Fitting an antibody to an acidic site on an acyl carrier protein

A surface crowded with carboxylates poses a chemical problem. Acidic side chains are well solvated, so a binder that covers them must replace the water they lose, while also fitting the nonpolar groups between them. The site here was such a surface, on an acyl carrier protein from Actinomycetes, and the binder was an antibody Fv. Every structure and outcome below was computed by structure prediction, and no binding was measured.

Target sequence: MTASLVDKDELRKVIATTLDIDVDEVTDDAHFVQDLEVDSLMALEIAVTLEKRFQVKIDDTEMAGITSLTSTYELLCGLLAERAGR

Starting design: VH: EVQLVESGGGLVQPKGSLKLSCAASGFTGSTRSSNWVRQAPGKGLEWVARIYYYKGRLVTYYADSVKDRFTISRDDSQSMLYLQMNNLKTEDTAMYYCVRKNYAYWGQGTSVTVSS VL: DIQMTQSPASLSASVGETVTITCRASGNILNFLAWFQQKQGKSPQLLVYNANSLQDGVPSRFSGSGSGTQYSLKINSLQPEDFGSYYCQHHFSDPWTFGGGTKLEIK

The two are predicted to dock like this:
Amino acid sequence: MTASLVDKDELRKVIATTLDIDVDEVTDDAHFVQDLEVDSLMALEIAVTLEKRFQVKIDDTEMAGITSLTSTYELLCGLLAERAGR
Amino acid sequence: EVQLVESGGGLVQPKGSLKLSCAASGFTGSTRSSNWVRQAPGKGLEWVARIYYYKGRLVTYYADSVKDRFTISRDDSQSMLYLQMNNLKTEDTAMYYCVRKNYAYWGQGTSVTVSS
Amino acid sequence: DIQMTQSPASLSASVGETVTITCRASGNILNFLAWFQQKQGKSPQLLVYNANSLQDGVPSRFSGSGSGTQYSLKINSLQPEDFGSYYCQHHFSDPWTFGGGTKLEIK
Repeated sequence: MTASLVDKDELRKVIATTLDIDVDEVTDDAHFVQDLEVDSLMALEIAVTLEKRFQVKIDDTEMAGITSLTSTYELLCGLLAERAGR
Repeated sequence: EVQLVESGGGLVQPKGSLKLSCAASGFTGSTRSSNWVRQAPGKGLEWVARIYYYKGRLVTYYADSVKDRFTISRDDSQSMLYLQMNNLKTEDTAMYYCVRKNYAYWGQGTSVTVSS
Repeated sequence: DIQMTQSPASLSASVGETVTITCRASGNILNFLAWFQQKQGKSPQLLVYNANSLQDGVPSRFSGSGSGTQYSLKINSLQPEDFGSYYCQHHFSDPWTFGGGTKLEIK
């Protein structure tokens, strides 16, 4: 049984597919806006995809935290932990 | 080292046309989004037009002040960005900047003066 | 279209002072905001992206903050090279509008 509800490498692939870029461009700390040229439409697509995939809600404050693979991974882990503790 | 060099500015009469060019070098990887931004003498910055790839499509947007008169285009094989400016007006007088990688890299500008 | 209201339009300060410049967006821009510095006769240069991330090579005395519709650029301990014009720009939706600018002058 895995200790994590989120597979970081699967998340990397989801983000790369959503942005239509090579998976190896989505390094752990690459900044989505500065390094990958993400705009608000692409950021919204990422958020909607993650909401559907993980059955969570991502509000405006949390959406601003979708800035790298690492920050996105940490956001999802936090949201899923909150859901589990209810 | 990233460099952006604009050219094609000059003096033109109202209702005339100019085509601005921007040569890019030194970028690693692809650049998705490119812009033109202008600054009238003594005034602030004004975004003019954007061209970018989204889901395999080339998409363009224009400021209302230039819509239907200006056309942004790109030639990735030559690393060039263009702005075709038609039916020019005196209020189009400005320094025109090429801006690439969304907003991160700016050229030195090329001056356009529209005057009788 | 989202409009950016930048204030103040001009500001006089002495070397060593701390100043704050603000931008208000007419709608939520979700931290899709950049700050630029423009010195007399030069092209603008990026200072801050994504509201609070400092561009490489920019001194740490610059910082960006804010969320939603309200954003600020703070310059601690002003240096002589910091005088010039400052602009915010949102890149949340087309058109990518700029604030009206702030001219920072030495007192």

Antibody residues carry H: or L: for the heavy or light chain and are numbered sequentially along each chain. Residues without a prefix belong to the target. Each variant was made from, and compared with, the working design, meaning the best one up to that point.

Variant 1. I'd call H:Y103→N a gain in predicted binding. The tyrosine, in CDR-H3, had packed against V33, whereas the asparagine made no lasting contact. Two hydrogen bonds to E37 appeared elsewhere, from H:S33 and the backbone of H:N102. Removing the ring may have let the neighboring residues settle around this glutamate. The substitution was carried forward.

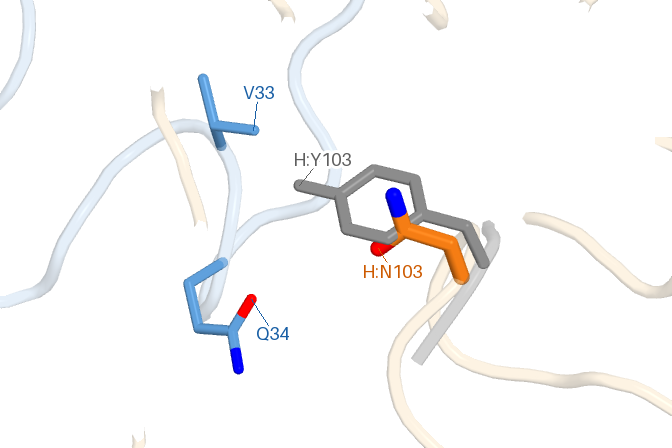
H:Y103→N near V33 and Q34, with the old side chain in gray, the new one in orange and target residues in blue. Here and below, any dashes link polar atoms that lie close in one sampled model; some don't hold up in repeat predictions, and the text doesn't count them.

Variant 2. H:N102→S probably made a better binder, according to the model. Both residues hydrogen-bonded to E37 through their backbone, but the asparagine's packing against it was lost. The contacts did not explain the gain, though a smaller polar side chain may have fitted more easily beside the carboxylate. The serine joined the working design.

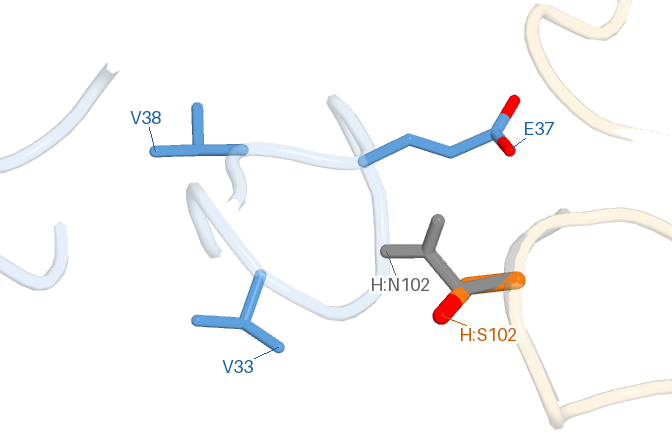
H:N102→S with V33, E37 and V38.

Variant 3. Relative to the working design, L:F32→W was predicted to disfavor complex formation. This CDR-L1 phenylalanine lay against V33, D39 and S40. Tryptophan kept all three contacts and added V38, so touching more of the target was not enough. The larger ring may have strained the fit, and phenylalanine stayed.

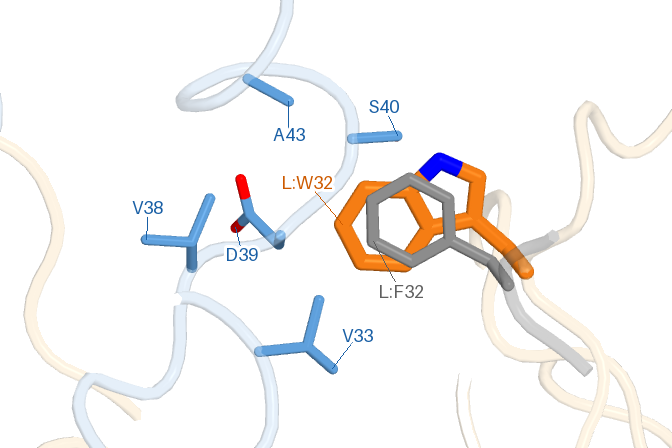
L:F32→W among V33, V38, D39, S40 and A43.

Variant 4. With H:S33→T, predicted affinity held about level. In CDR-H1, the serine had bonded to E37 through both its backbone and its side chain, while threonine kept only the backbone bond. The hydroxyl's bond apparently contributed little, and the substitution was not adopted.

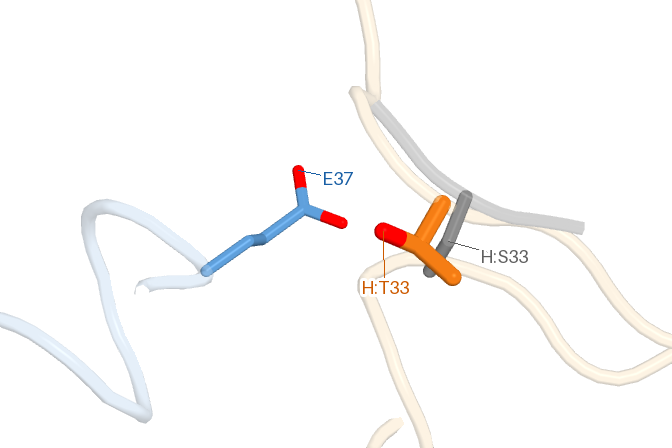
H:S33→T beside E37.

Variant 5. I'd count L:Q55→L as a loss for modelled binding. The CDR-L2 glutamine had hydrogen-bonded to Q34. Leucine is similar in size but has no polar group to offer an amide, and it found no stable contact. The missing bond was the likely cost, and glutamine was retained.

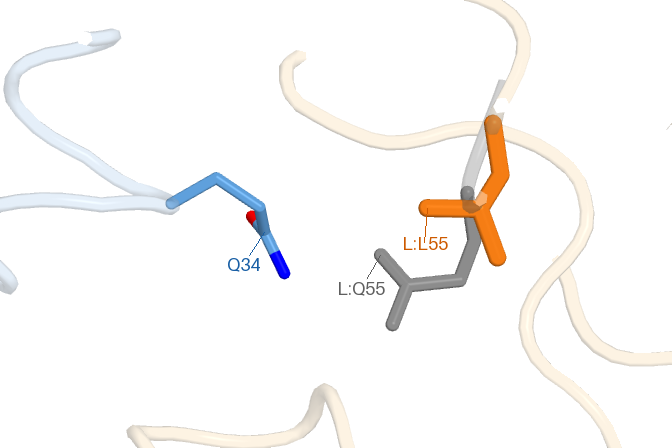
L:Q55→L beside Q34.

Variant 6. H:Y52→I + L:H91→Q came out as a probably neutral change. The isoleucine in CDR-H2 grazed D39 and M42, where tyrosine had made no consistent contact, and the glutamine in CDR-L3 gave up the histidine's faint touch on V33. Elsewhere L:L30 gained packing on M63, but H:K101 lost its packing on D35, and H:S33 and H:S102 each lost a hydrogen bond to E37. Gains and losses may have cancelled, and neither substitution was kept.

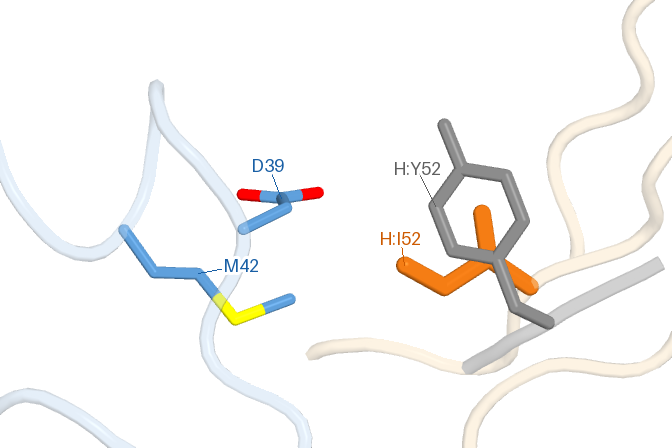
H:Y52→I with D39 and M42.

Variant 7. L:L30→K + L:F32→L appeared to disfavor the modelled complex strongly. The original CDR-L1 residues had packed on D60 and on the V33, D39 and S40 patch, respectively. A lysine near D60 might suggest a salt bridge, but the variant could not be placed reliably on the target, so no new contacts could be read. The damage could not be assigned to either substitution, and both were dropped.

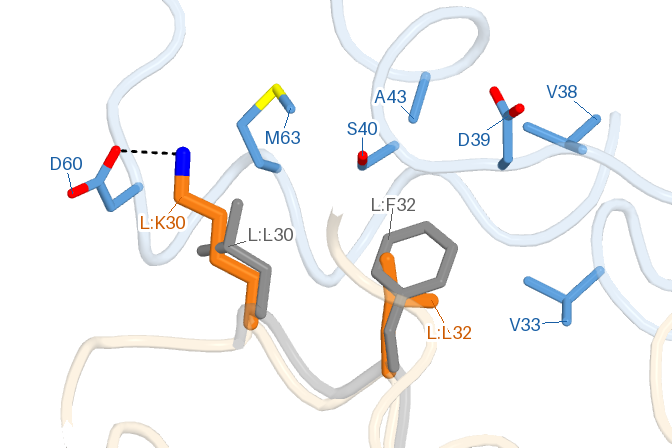
L:L30→K + L:F32→L, with V33, V38, D39, S40, A43, D60 and M63.

Variant 8. After L:L30→N, expected affinity was roughly maintained. The leucine's packing on D60 disappeared and asparagine put nothing in its place, suggesting that this contact mattered little. That cast suspicion on the lost phenylalanine in the previous variant, although lysine was never tested alone. The working design was unchanged.

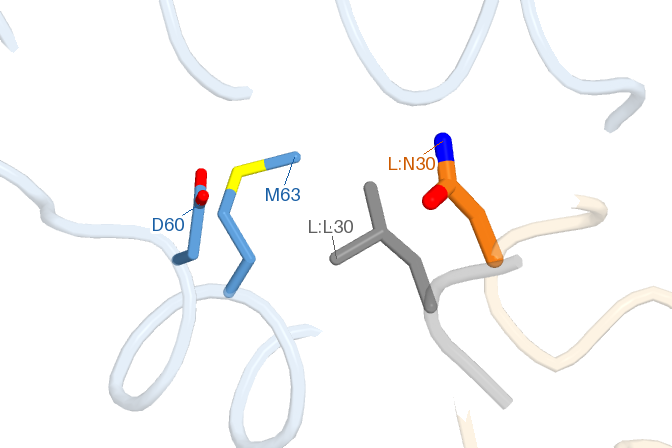
L:L30→N near D60 and M63.

Variant 9. I'd call L:F32→H a large setback for predicted binding. Histidine offers a ring too, but one smaller and much more polar than the phenyl group that had covered V33, D39 and S40. The model found no convincing arrangement of the complex, so an aromatic ring alone seemed insufficient here. The variant was discarded.

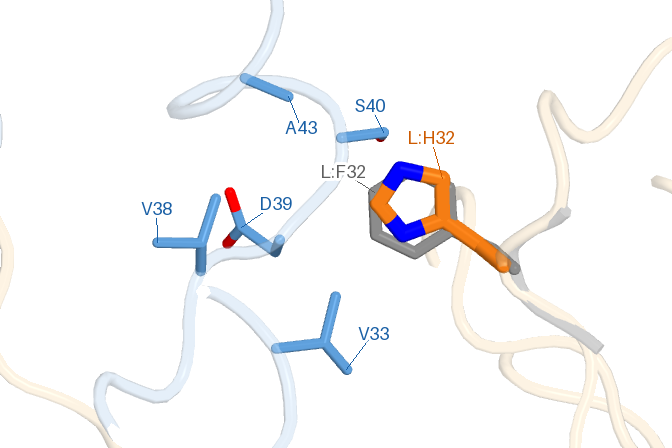
L:F32→H with V33, V38, D39, S40 and A43.

Variant 10. L:F92→L was, by prediction, probably a much worse binder. This CDR-L3 phenylalanine had packed on S40 and hydrogen-bonded to it through the backbone. With leucine, the binding mode became uncertain. Since leucine has the same backbone groups, the flat ring may have been what held the loop in position against S40. Phenylalanine remained.

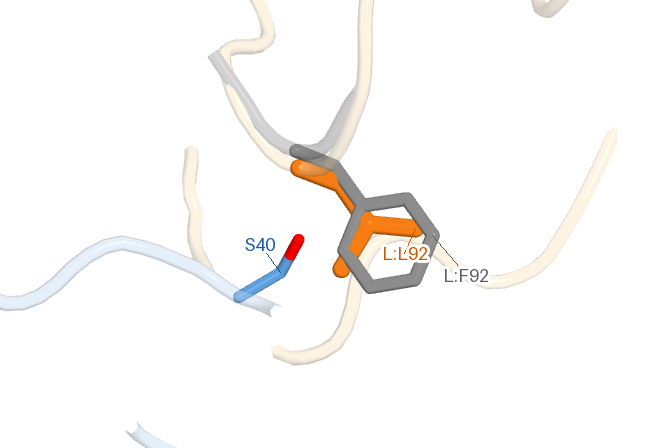
L:F92→L beside S40.

Variant 11. Compared with the working design, L:F32→N seemed to weaken the modelled complex greatly. Asparagine only brushed V33 and S40 and lost D39 altogether, so it was rejected. Together with tryptophan and histidine, it suggested that this patch required a nonpolar face of about phenylalanine's size.

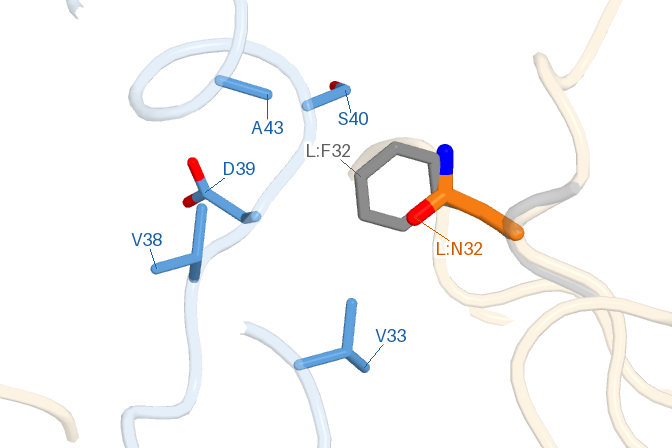
L:F32→N with V33, V38, D39, S40 and A43.

Variant 12. H:G56→W left computed affinity about where it was. Glycine and tryptophan alike made only marginal contact with D20. That so much added bulk changed so little suggested that this CDR-H2 position lay at the rim, with room toward solvent. The substitution was not taken up.

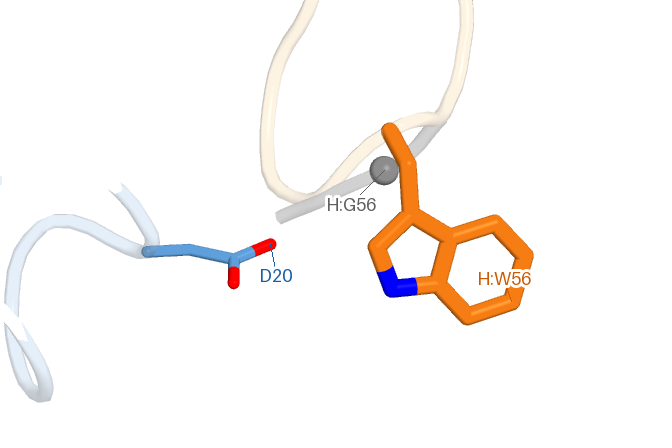
H:G56→W near D20.

Variant 13. I'd rate L:Y49→L a heavy loss for predicted binding. Although a framework residue, the tyrosine packed on the target's H31 and Q34. Leucine kept Q34 but traded H31 for V33, while L:N31 picked up a contact with A64. These contacts apparently could not replace a broad ring lying against the histidine and glutamine, and tyrosine stayed.

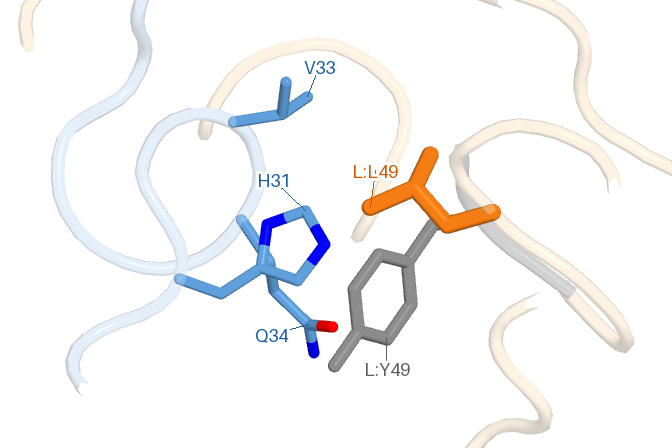
L:Y49→L with the target's H31, V33 and Q34.

Variant 14. H:K101→N was probably neutral in the model. The CDR-H3 lysine had packed on D35 and E37, and asparagine reached only E37. Meanwhile H:T31 gained a hydrogen bond to E37 as H:S33 lost one. Even beside two acids, the positive charge seemed dispensable, perhaps because the glutamate could exchange partners. With nothing gained, lysine was kept.

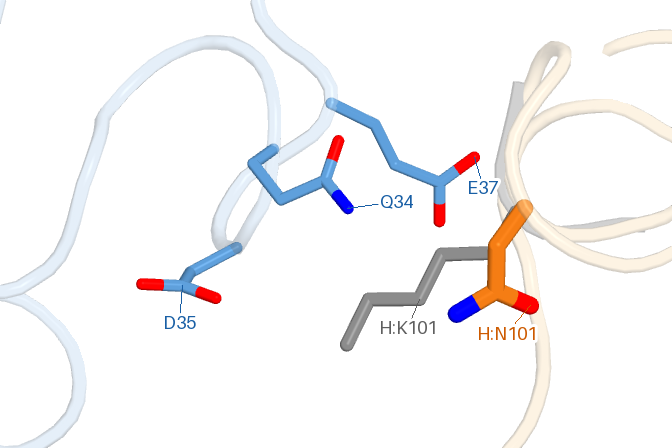
H:K101→N near Q34, D35 and E37.

Variant 15. Against the working design, H:T31→L + L:Y49→R was predicted to disfavor binding sharply. In CDR-H1, leucine barely reached E37, like the threonine before it. Arginine preserved the tyrosine's packing on the target's H31 and Q34 and added a hydrogen bond to the histidine, while L:F32 gained contact with A43. The contacts did not account for the drop. Losing the tyrosine ring again was a plausible cause, but the pair was not separated, and both were discarded.

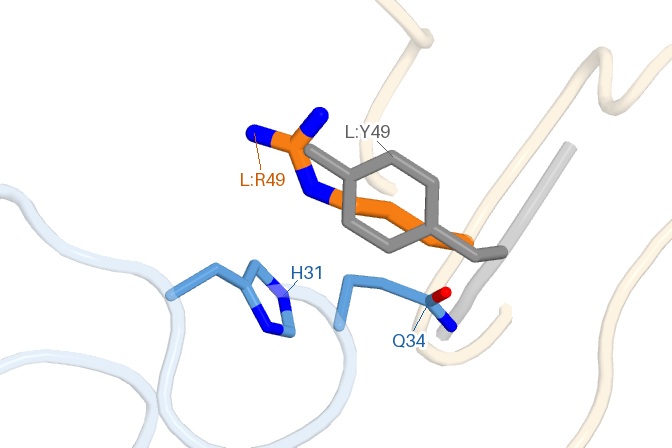
L:Y49→R with the target's H31 and Q34.

Variant 16. With H:T31→S + H:S33→K, predicted affinity improved. H:S31 remained at the fringe of E37. The lysine kept the backbone hydrogen bond to E37 and, in place of the old hydroxyl bond, bonded to that residue's backbone. It also formed a salt bridge with D39 and packed on M42. Nearby, H:R32 traded packing on E37 and M42 for packing on I21 and a salt bridge with E25, to which H:S30 now hydrogen-bonded. A long side chain with a charged tip plausibly suited a methionine flanked by acids, though neither substitution was tested alone. Both were carried forward.

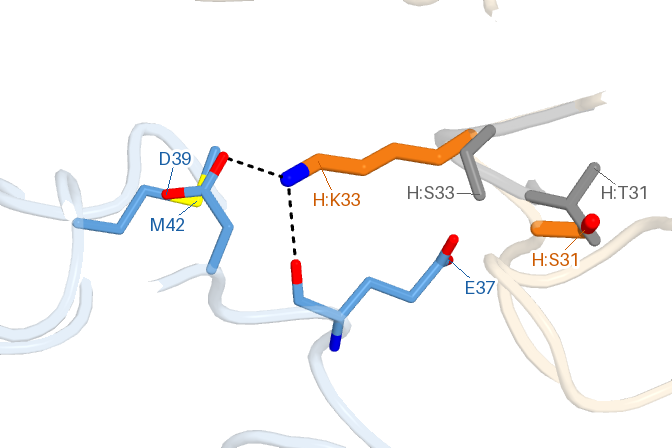
H:T31→S + H:S33→K with E37, D39 and M42.

This last variant was the best overall, combining H:T31→S + H:S33→K + H:N102→S + H:Y103→N. It was predicted to bind far better than the starting design, although confidence in its interface was only moderate.

Final design: VH: EVQLVESGGGLVQPKGSLKLSCAASGFTGSSRKSNWVRQAPGKGLEWVARIYYYKGRLVTYYADSVKDRFTISRDDSQSMLYLQMNNLKTEDTAMYYCVRKSNAYWGQGTSVTVSS VL: DIQMTQSPASLSASVGETVTITCRASGNILNFLAWFQQKQGKSPQLLVYNANSLQDGVPSRFSGSGSGTQYSLKINSLQPEDFGSYYCQHHFSDPWTFGGGTKLEIK

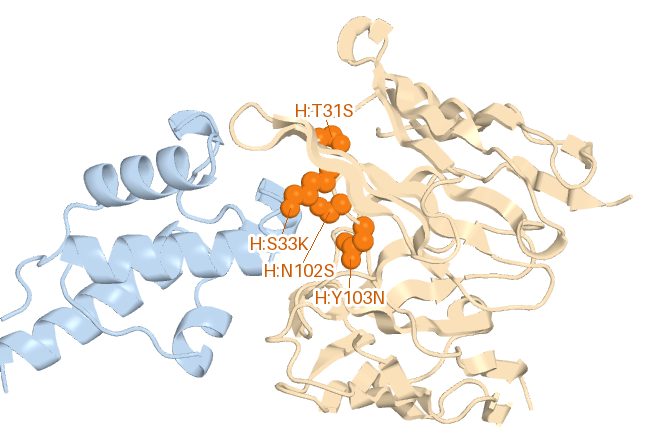
The whole final complex, with the target in pale blue, the antibody in pale orange and the side chains that differ from the start as orange spheres.

For this target, the predictions favored a polar, positively charged heavy-chain surface over the acids. E37, in a target loop, was the hub, held by H:R32, H:K33, H:K101 and H:S102, in large part through backbone hydrogen bonds. Small polar residues were preferred at H:102 and H:103, and the best design had lysine at H:33 reaching D39 and M42. H:R32 paired with E25, and H:Y54 and H:K55 engaged E45, though these three positions were never varied.

On the light chain, the predictions favored the existing aromatics: phenylalanine at L:32 over V33, D39 and S40, phenylalanine at L:92 against S40, and tyrosine at L:49 against the target's H31 and Q34. A hydrogen-bonding side chain at L:55 was preferred for Q34. The tested changes at L:30 alone, H:56 and H:101 made little difference. The modelled results argued against replacing those three rings with aliphatic or polar side chains, enlarging L:32, or assuming that extra contacts meant a better fit.